# Designing an antibody Fv against MalR

The binder covers a mostly helical surface of MalR, a putative bacterial regulatory protein, where aromatic and aliphatic side chains lie among glutamates and a few basic residues.

Target sequence: MNKNIDCNQKSPNNIYEVQCPTLYALNILGQKWKLPIIWYLAENDITRYNELKRRIKGITTTMLTKSLRELEEYNIIVRTQYNTIPPKVEYSLTERGKALIPVLSGLNAWGEEQIEIDRSK

Starting Fv: VH: QVQLVQSGAEVKKPGASVKVSCKGSGYNFEIFKHHWVRQAPGQRLEWIGEILQIIGKIKYNQKFKGRVTLTVDISASTAYMELSSLRSEDTAVYYCARPSLFVPEFIWGQGTLVTVSS VL: DVVMTQSPLSLPVTPGEPASISCRSSQSLEHEYVGNSLNWYLQKPGQSPQLLIYGADDRGSGVPDRFSGSGSGTDFTLKISRVEAEDVGVYYCMQDFYFPFTFGQGTKVEIK

The two are predicted to dock like this:
């Protein structure tokens, strides 16, 4: 297993050759509304736009649309349109998206521990 | 639909152990936390612990320290709670419960009555 | 352990009237990021507990809007704007901020 965890290391001749898998992952996930969408789809399998809007408290139409577009562009979710009358659009996780769930569970558990630390002050 | 179905009622003698099962269906079992809660007759609910199998994390109420063991069998989609060194005070209905990944909304099993008597 | 104290412990009600249940925690349940980790459950006779309110003021799935929660820190309230016959049972507050998670004593709501 080859790992490069030095996110600040640069090639002397090409600053764009720095590879940081963690920064790449954060670029995919680094908007706060993406995580609630991913969690909801992990739990509820196939979901429509209006259901996400209703269930994710405080999200605007603009932010939901943007978040879904970005997740689709990274192949984390798939948007399926059915040519019914009226048209039906559904969202679900891809296999790439499902592979994130263990990682996010670990991050969530870490976050819970930090909250515990905060409340002992 | 999402369901949690628990094993049947049990009668045990003091000093014995009991293992209650909780079979989940309709969801991806390993990615959810599973909680255990009990309610003695006429008493408030009491949290026993939780297990999150996908990362191997378990938390116990220290009241049950050394007497409770939580496990999961992923292939059977079943969570287990084992309580040892039983006493009459352990007579209660034992519930498993699964929270949402999204909100702290629980789906509960039907409960398992465990009676500890001589 | 965080002690959760409910008041009243018994609440006879007339259908159509409002009802209010208070819950106090021995420690603050408020966090800057996560909000207030206070939940309300209804346990109807012979049934498992059902979530009514989470995060102090958010209704659970399918919960009628006659149920509302409020409060912060250590003091919380559940209100039923118009009690219906189906609302009888024991109401519990529960905190999920500190381990172990703890419940209040329960408030038995019954038709008088």
């Amino acid at each position: 297993m080859n790992k490069n965890i030095d996110c600040n290391q640069k090639s002397p001749n090409n600053i764009y050759e720095v590879q940081c898998p963690t920064l790449y992952a954060l670029n995919i996930l680094g908007q706060k509304w993406k995580l609630p969408i991913i969690w909801y789809l992990a739990e509820n399998d196939i979901t429509r736009y209006n259901e996400l809007k209703r269930r994710i408290k405080g999200i605007t139409t603009t932010m939901l649309t943007k978040s879904l577009r970005e997740l689709e562009e990274y192949n984390i979710i798939v948007r399926t349109q059915y040519n019914t009358i009226p048209p039906k659009v559904e969202y679900s996780l891809t296999e790439r998206g499902k592979a994130l769930i263990p990682v996010l569970s670990g991050l969530n558990a870490w976050g819970e521990e930090q909250i515990e630390i905060d409340r002992s002050k | 639909q999402v369901q949690l179905v628990q094993s049947g009622a049990e009668v045990k003698k003091p000093g014995a152990s009991v293992k209650v099962s909780c079979k989940g269906s309709g969801y991806n079992f390993e990615i959810f936390k599973h909680h255990w809660v009990r309610q003695a007759p006429g008493q408030r609910l009491e949290w026993i612990g939780e297990i999150l199998q996908i990362i191997g994390k378990i938390k116990y109420n220290q009241k049950f320290k050394g007497r409770v063991t939580l496990t999961v069998d992923i292939s059977a989609s079943t969570a287990y709670m084992e309580l040892s060194s039983l006493r009459s005070e352990d007579t209660a209905v034992y519930y498993c419960a699964r929270p949402s990944l999204f909100v702290p909304e629980f789906i509960w099993g039907q409960g398992t009555l465990v009676t500890v008597s001589s | 352990d965080v002690v959760m104290t409910q008041s009243p412990l018994s609440l006879p009600v007339t259908p159509g009237e409002p009802a209010s249940i208070s819950c106090r925690s021995s420690q603050s349940l408020e966090h800057e990021y996560v909000g207030n980790s206070l939940n309300w459950y209804l346990q109807k006779p012979g049934q498992s507990p059902q979530l009514l309110i989470y995060g102090a003021d958010d209704r659970g799935s399918g919960v009628p809007d006659r149920f509302s929660g409020s409060g912060s820190g250590t003091d919380f309230t559940l209100k039923i704007s118009r009690v219906e016959a189906e609302d009888v049972g024991v109401y519990y507050c529960m905190q999920d901020f500190y381990f172990p998670f703890t419940f209040g004593q329960g408030t038995k709501v019954e038709i008088k």

Residues are numbered sequentially along each chain, not by an antibody scheme. All structures and outcomes here are computed predictions, untested by experiment. Each step edits the best design so far, called the template, and is compared with it.

1. Is the heavy-chain I31W and F32R variant a gain, a loss or neutral for binding? A predicted loss. In the template, heavy-chain I31 rests on target I101 and heavy-chain F32 on target E43. Arginine might seem to suit that glutamate, but the variant cannot be placed reliably, so contacts offer no explanation. The starting design stays.

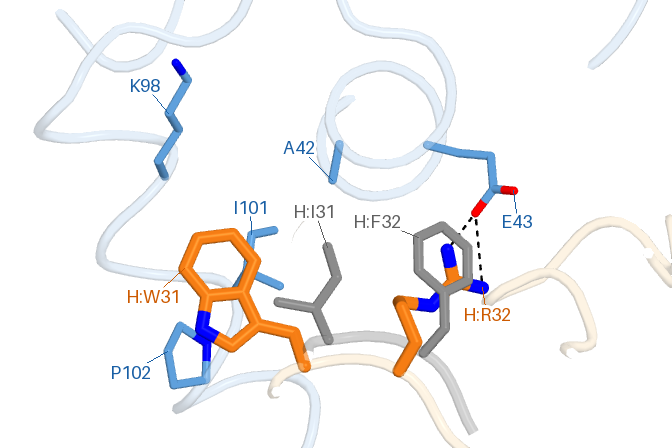
Heavy-chain I31W and F32R near target E43 and I101, with old side chains gray, new ones orange and target residues blue. The close-ups each come from a single predicted structure, whose polar contacts are dashed; the text follows the consensus of the predictions, so the two can differ.

2. Briefly, what do heavy-chain I54T and F102G do to binding? They are predicted to impair it. Heavy-chain I54 lies against target P102, and heavy-chain F102 against target P36, Y40, R55 and I56. The variant's position is uncertain, but both edits remove nonpolar surface, a plausible cost. Neither is kept.

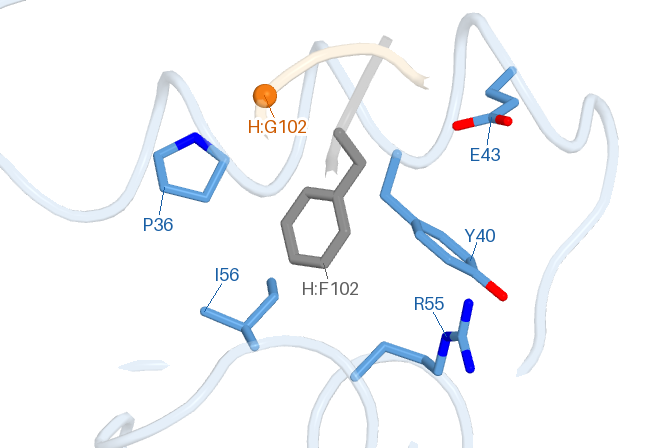
Heavy-chain F102G with target P36, Y40, R55 and I56.

3. Is binding gained or reduced with heavy-chain I55A and L101I? Reduced, by prediction. Heavy-chain I55 covers target S105 and G106. Heavy-chain L101 fits against target W39, A42 and E43, and its backbone hydrogen-bonds to that glutamate. Shortening one side chain or moving the other's branch may spoil the fit, though no dependable structure shows this. The template stands.

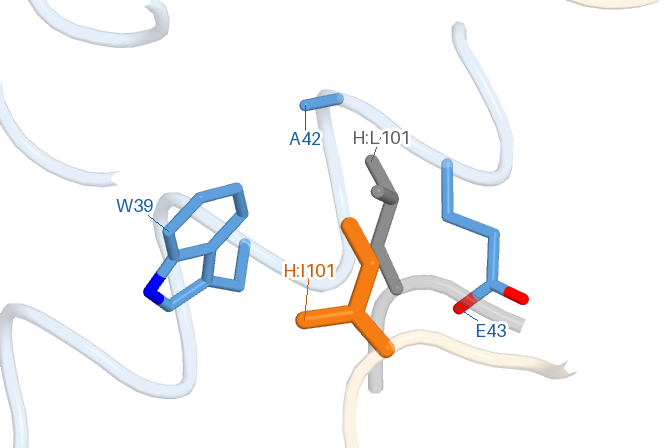
Heavy-chain L101I with target W39, A42 and E43.

4. How is the thermodynamic favourability of binding affected by heavy-chain I31W and F102M? It is predicted to rise greatly. Where isoleucine reaches only target I101, tryptophan also reaches A42 and K98. Methionine keeps target Y40 and trades P36, R55 and I56 for W39. The broad indole may cover more nonpolar surface, while flexible methionine may suit the aromatic pair. Neither edit is tested alone, and both enter the template.

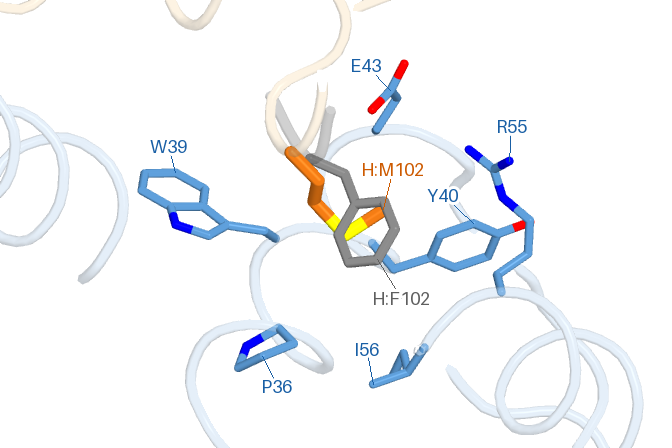
Heavy-chain F102M with target P36, W39, Y40 and R55.

5. Do heavy-chain F32M, K57N and R98N count as a gain, a loss or neutral for binding? A large predicted loss. In the template, heavy-chain F32 touches target E43, while heavy-chain K57 and R98 form salt bridges with target E113 and E43 respectively. No reliable arrangement emerges for the variant, but neutral asparagines cannot replace those charge pairs, which probably matters. The edits are dropped.

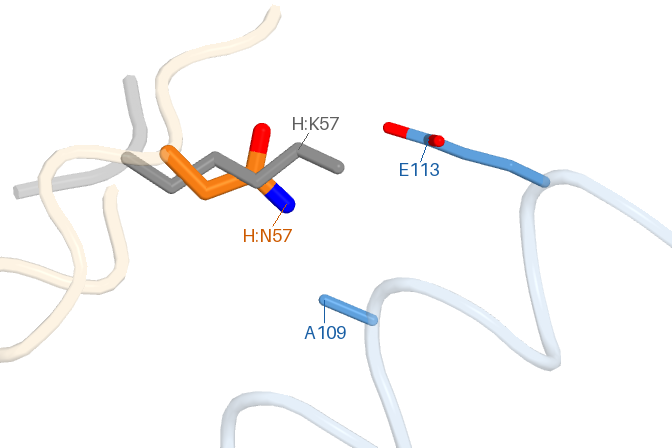
Heavy-chain K57N with target A109 and E113.

6. In brief, how do heavy-chain I54V, K57R and V103G affect binding? They improve it in the prediction. Valine retains the contact with target P102. Arginine exchanges lysine's salt bridge to target E113 for one to E112 and also lies on target A109, which may give a snugger fit. Heavy-chain position 103 has no lasting target contact before or after. All three edits join the template, their separate contributions unknown.

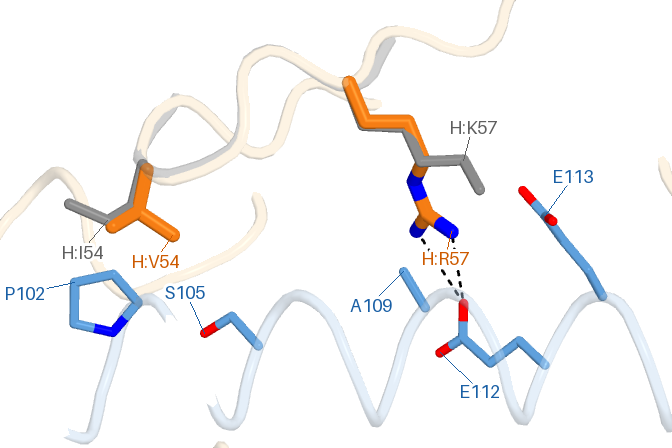
Heavy-chain K57R and I54V with target P102, A109, E112 and E113.

7. Is binding gained or reduced with heavy-chain R98Q and light-chain S61T? Predicted binding is reduced. Glutamine loses the salt bridge to target E43, while light-chain position 61 makes no steady contact in either form. The missing charge is the likelier cause, and the template is unchanged.

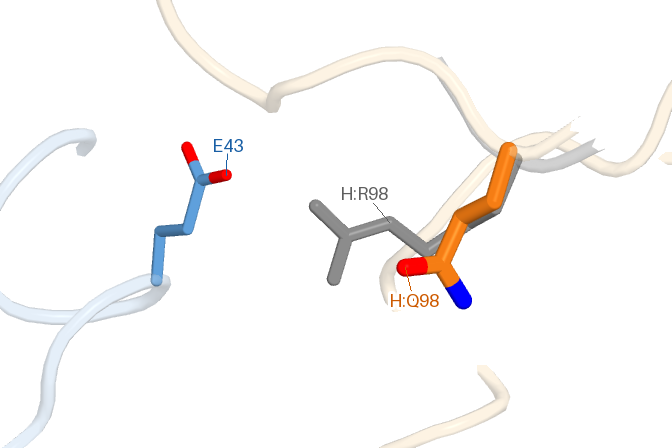
Heavy-chain R98Q with target E43.

8. How does the favourability of binding respond to heavy-chain R98K and light-chain F97L? It is computed to fall sharply. Lysine still pairs with target E43. Leucine still touches target R119, but the backbone hydrogen bond to it disappears. Elsewhere, heavy-chain K59 loses its bridge to target E116 and heavy-chain L101 leaves target A42, although light-chain H31 gains target R119. These conservative edits seem to shift the wider interface, and neither is kept.

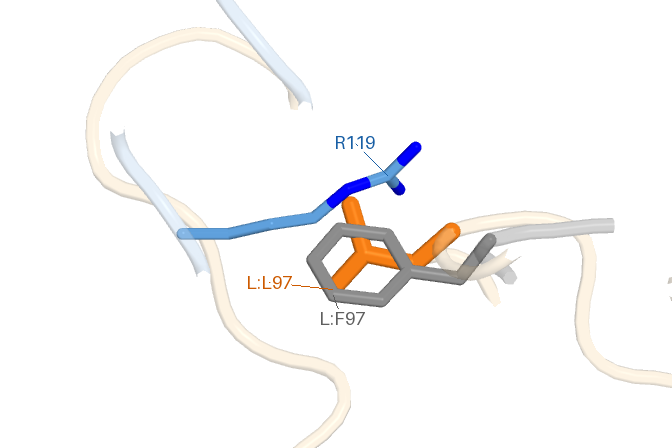
Light-chain F97L with target R119.

9. Is the heavy-chain R57K, R98H and S100H variant a gain, a loss or neutral for binding? A large modelled loss. Lysine returns to target E113, giving up A109 and E112. Heavy-chain H100 keeps serine's hydrogen bond to target E43 and adds packing, but heavy-chain H98, shorter than arginine and mostly uncharged, loses the salt bridge there. Removing the arginines probably outweighs the added contact. The template stays.

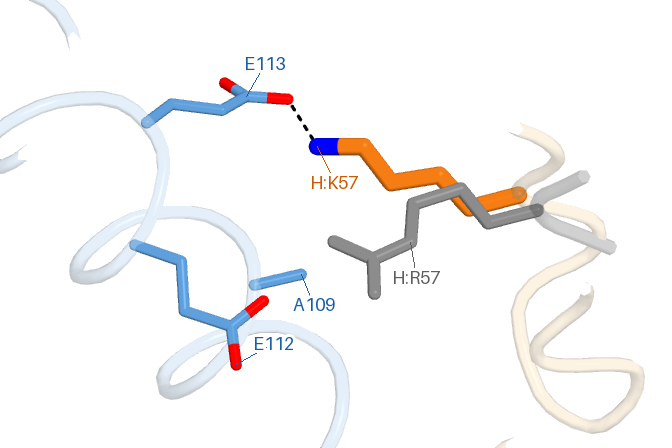
Heavy-chain R57K with target A109, E112 and E113.

10. Briefly, what do heavy-chain F32L and L52H with light-chain F97M do to binding? They are expected to impair it severely. Leucine only grazes target E43, where phenylalanine sits firmly. Heavy-chain position 52 remains marginal, brushing target S105 and now A109, and methionine preserves both interactions with target R119. Heavy-chain W31 and I55 lose target K98 and G106 respectively, while heavy-chain V54 gains target S105 and light-chain H31 gains target R119. These mixed changes single out no cause, and the edits are discarded.

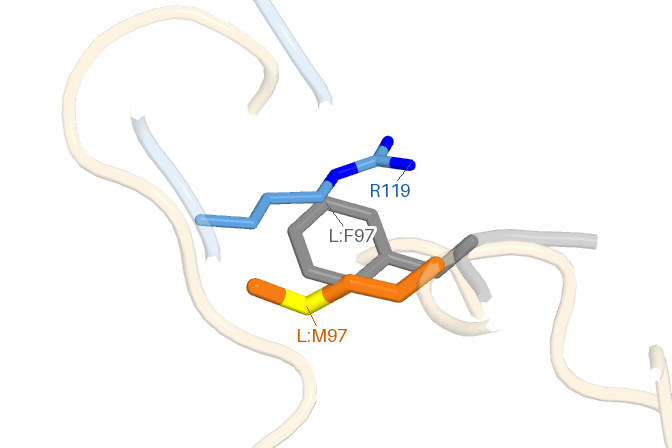
Light-chain F97M with target R119.

11. Is binding gained or reduced with heavy-chain W31I and light-chain F97L? Reduced, as modelled. Isoleucine keeps target I101 but loses A42 and K98, consistent with a benefit from the larger ring. Leucine again touches target R119 without the backbone hydrogen bond. New contacts from light-chain H31 to target R119 and the backbone of target I115 apparently do not compensate, so the template holds.

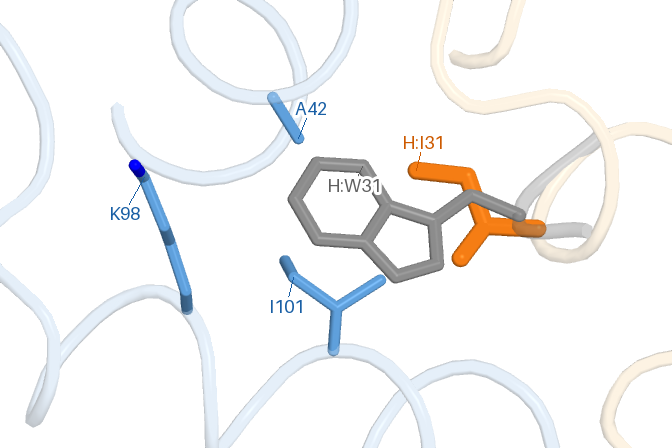
Heavy-chain W31I with target A42, K98 and I101.

12. How is the thermodynamic favourability of binding affected by heavy-chain K33H and R98H? It is predicted to drop steeply. The template's lysine and arginine pair with target E112 and E43 respectively. The variant has no trustworthy placement, but largely neutral histidines would be poor partners for these glutamates. Neither is carried forward.

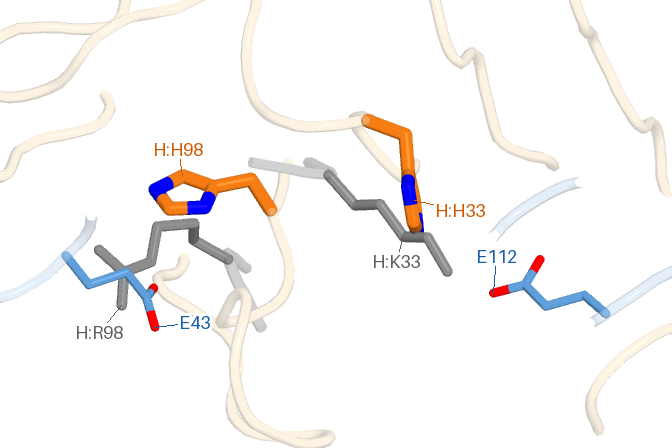
Heavy-chain K33H and R98H with target E43 and E112.

13. Are heavy-chain W31I and R57Y with light-chain F97L a gain, a loss or neutral for binding? A large predicted loss. The variant's contacts cannot be assigned with confidence. It differs from the milder loss of step 11 only by heavy-chain R57Y, so tyrosine is costly in this background, perhaps because it cannot reproduce arginine's bridge to target E112 beside A109. The template is retained.

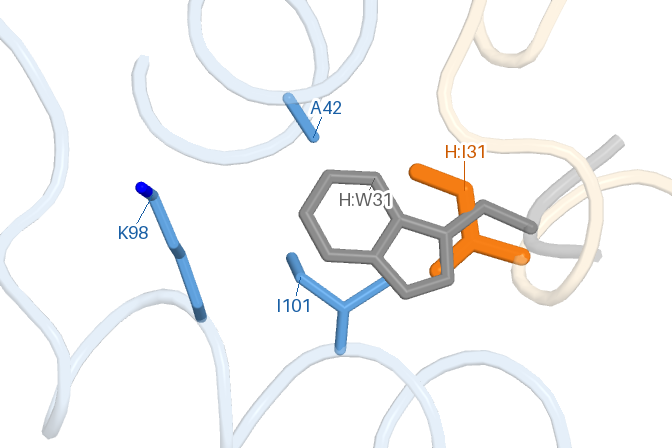
Heavy-chain W31I beside target A42, K98 and I101.

14. In short, what do heavy-chain P99E and E105K do to binding? They are predicted to improve it. Neither position in this CDR-H3 loop steadily touches the target before or after, so direct contacts do not explain the result. A hydrogen bond appears between light-chain S61 and target R55, possibly through a change in loop shape or chain orientation. Both edits enter the template.

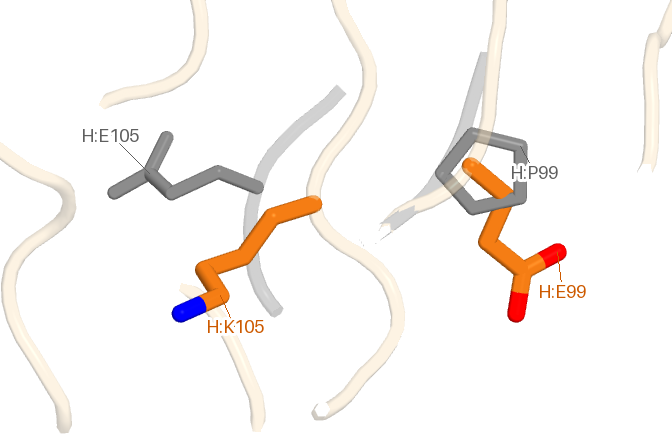
Heavy-chain P99E and E105K, with no target residue close enough to be drawn.

15. Is binding gained or reduced with heavy-chain W31S and R98K? Greatly reduced, by prediction. Serine replaces tryptophan's packing against target A42, K98 and I101 with a backbone hydrogen bond to target S105, while lysine keeps the bridge to target E43. Heavy-chain I55 loses target S105 and G106, and heavy-chain L101 loses target A42. Heavy-chain R57 gains a bridge to target E113, but heavy-chain E99 approaches the like-charged target E112. Lost packing and repulsion may both contribute. Neither edit is kept.

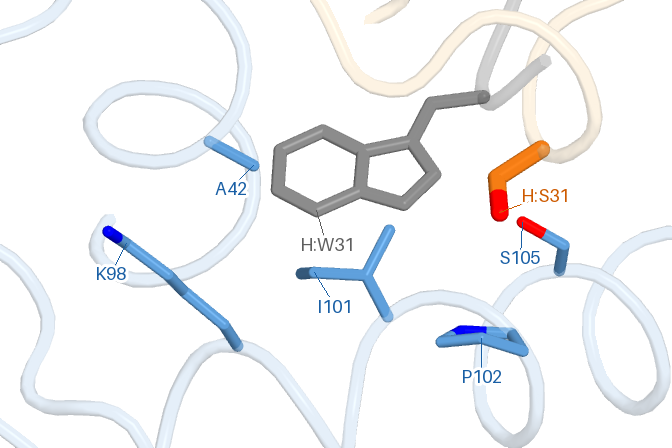
Heavy-chain W31S with target A42, K98, I101 and S105.

The best design is the template from step 14, predicted to bind far better than the start. It carries heavy-chain I31W, I54V, K57R, P99E, F102M, V103G and E105K, with the light chain unchanged.

Final Fv: VH: QVQLVQSGAEVKKPGASVKVSCKGSGYNFEWFKHHWVRQAPGQRLEWIGEILQVIGRIKYNQKFKGRVTLTVDISASTAYMELSSLRSEDTAVYYCARESLMGPKFIWGQGTLVTVSS VL: DVVMTQSPLSLPVTPGEPASISCRSSQSLEHEYVGNSLNWYLQKPGQSPQLLIYGADDRGSGVPDRFSGSGSGTDFTLKISRVEAEDVGVYYCMQDFYFPFTFGQGTKVEIK

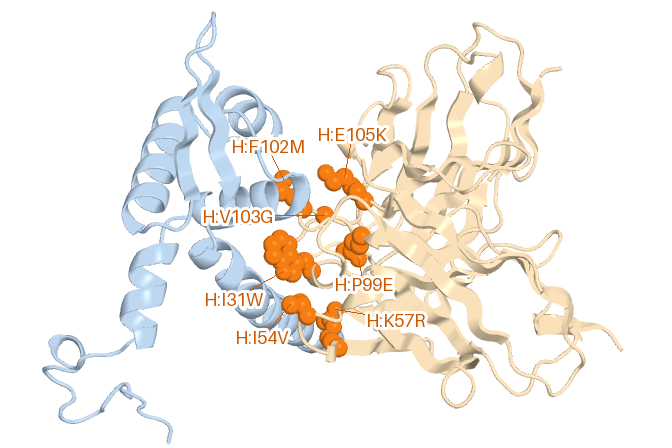
The final complex, with the target pale blue, the binder pale orange and side chains that differ from the start as orange spheres.

Against this surface, the predictions favor positive charges facing the glutamates: heavy-chain R98 for target E43, heavy-chain K33 and R57 for target E112, and heavy-chain K59 for target E116. Every variant replacing heavy-chain R98 fares worse, even with lysine, although each also carries other edits.

They also favor nonpolar packing along the helices. This means a large aromatic at heavy-chain 31 against target A42, K98 and I101, and aliphatic residues at heavy-chain 54 and 55 over target P102, S105 and G106. Heavy-chain F32, L101 and M102 cover the patch around target W39, Y40 and E43, while the aromatic light-chain residues 97 to 99 meet target I115, E116 and R119.

The predictions argue against neutralizing the salt bridges, cutting packing residues down to glycine, alanine or serine, and replacing heavy-chain F32 or light-chain F97, though this evidence comes from combined edits. They leave room for changes at CDR-H3 positions that do not themselves touch the target.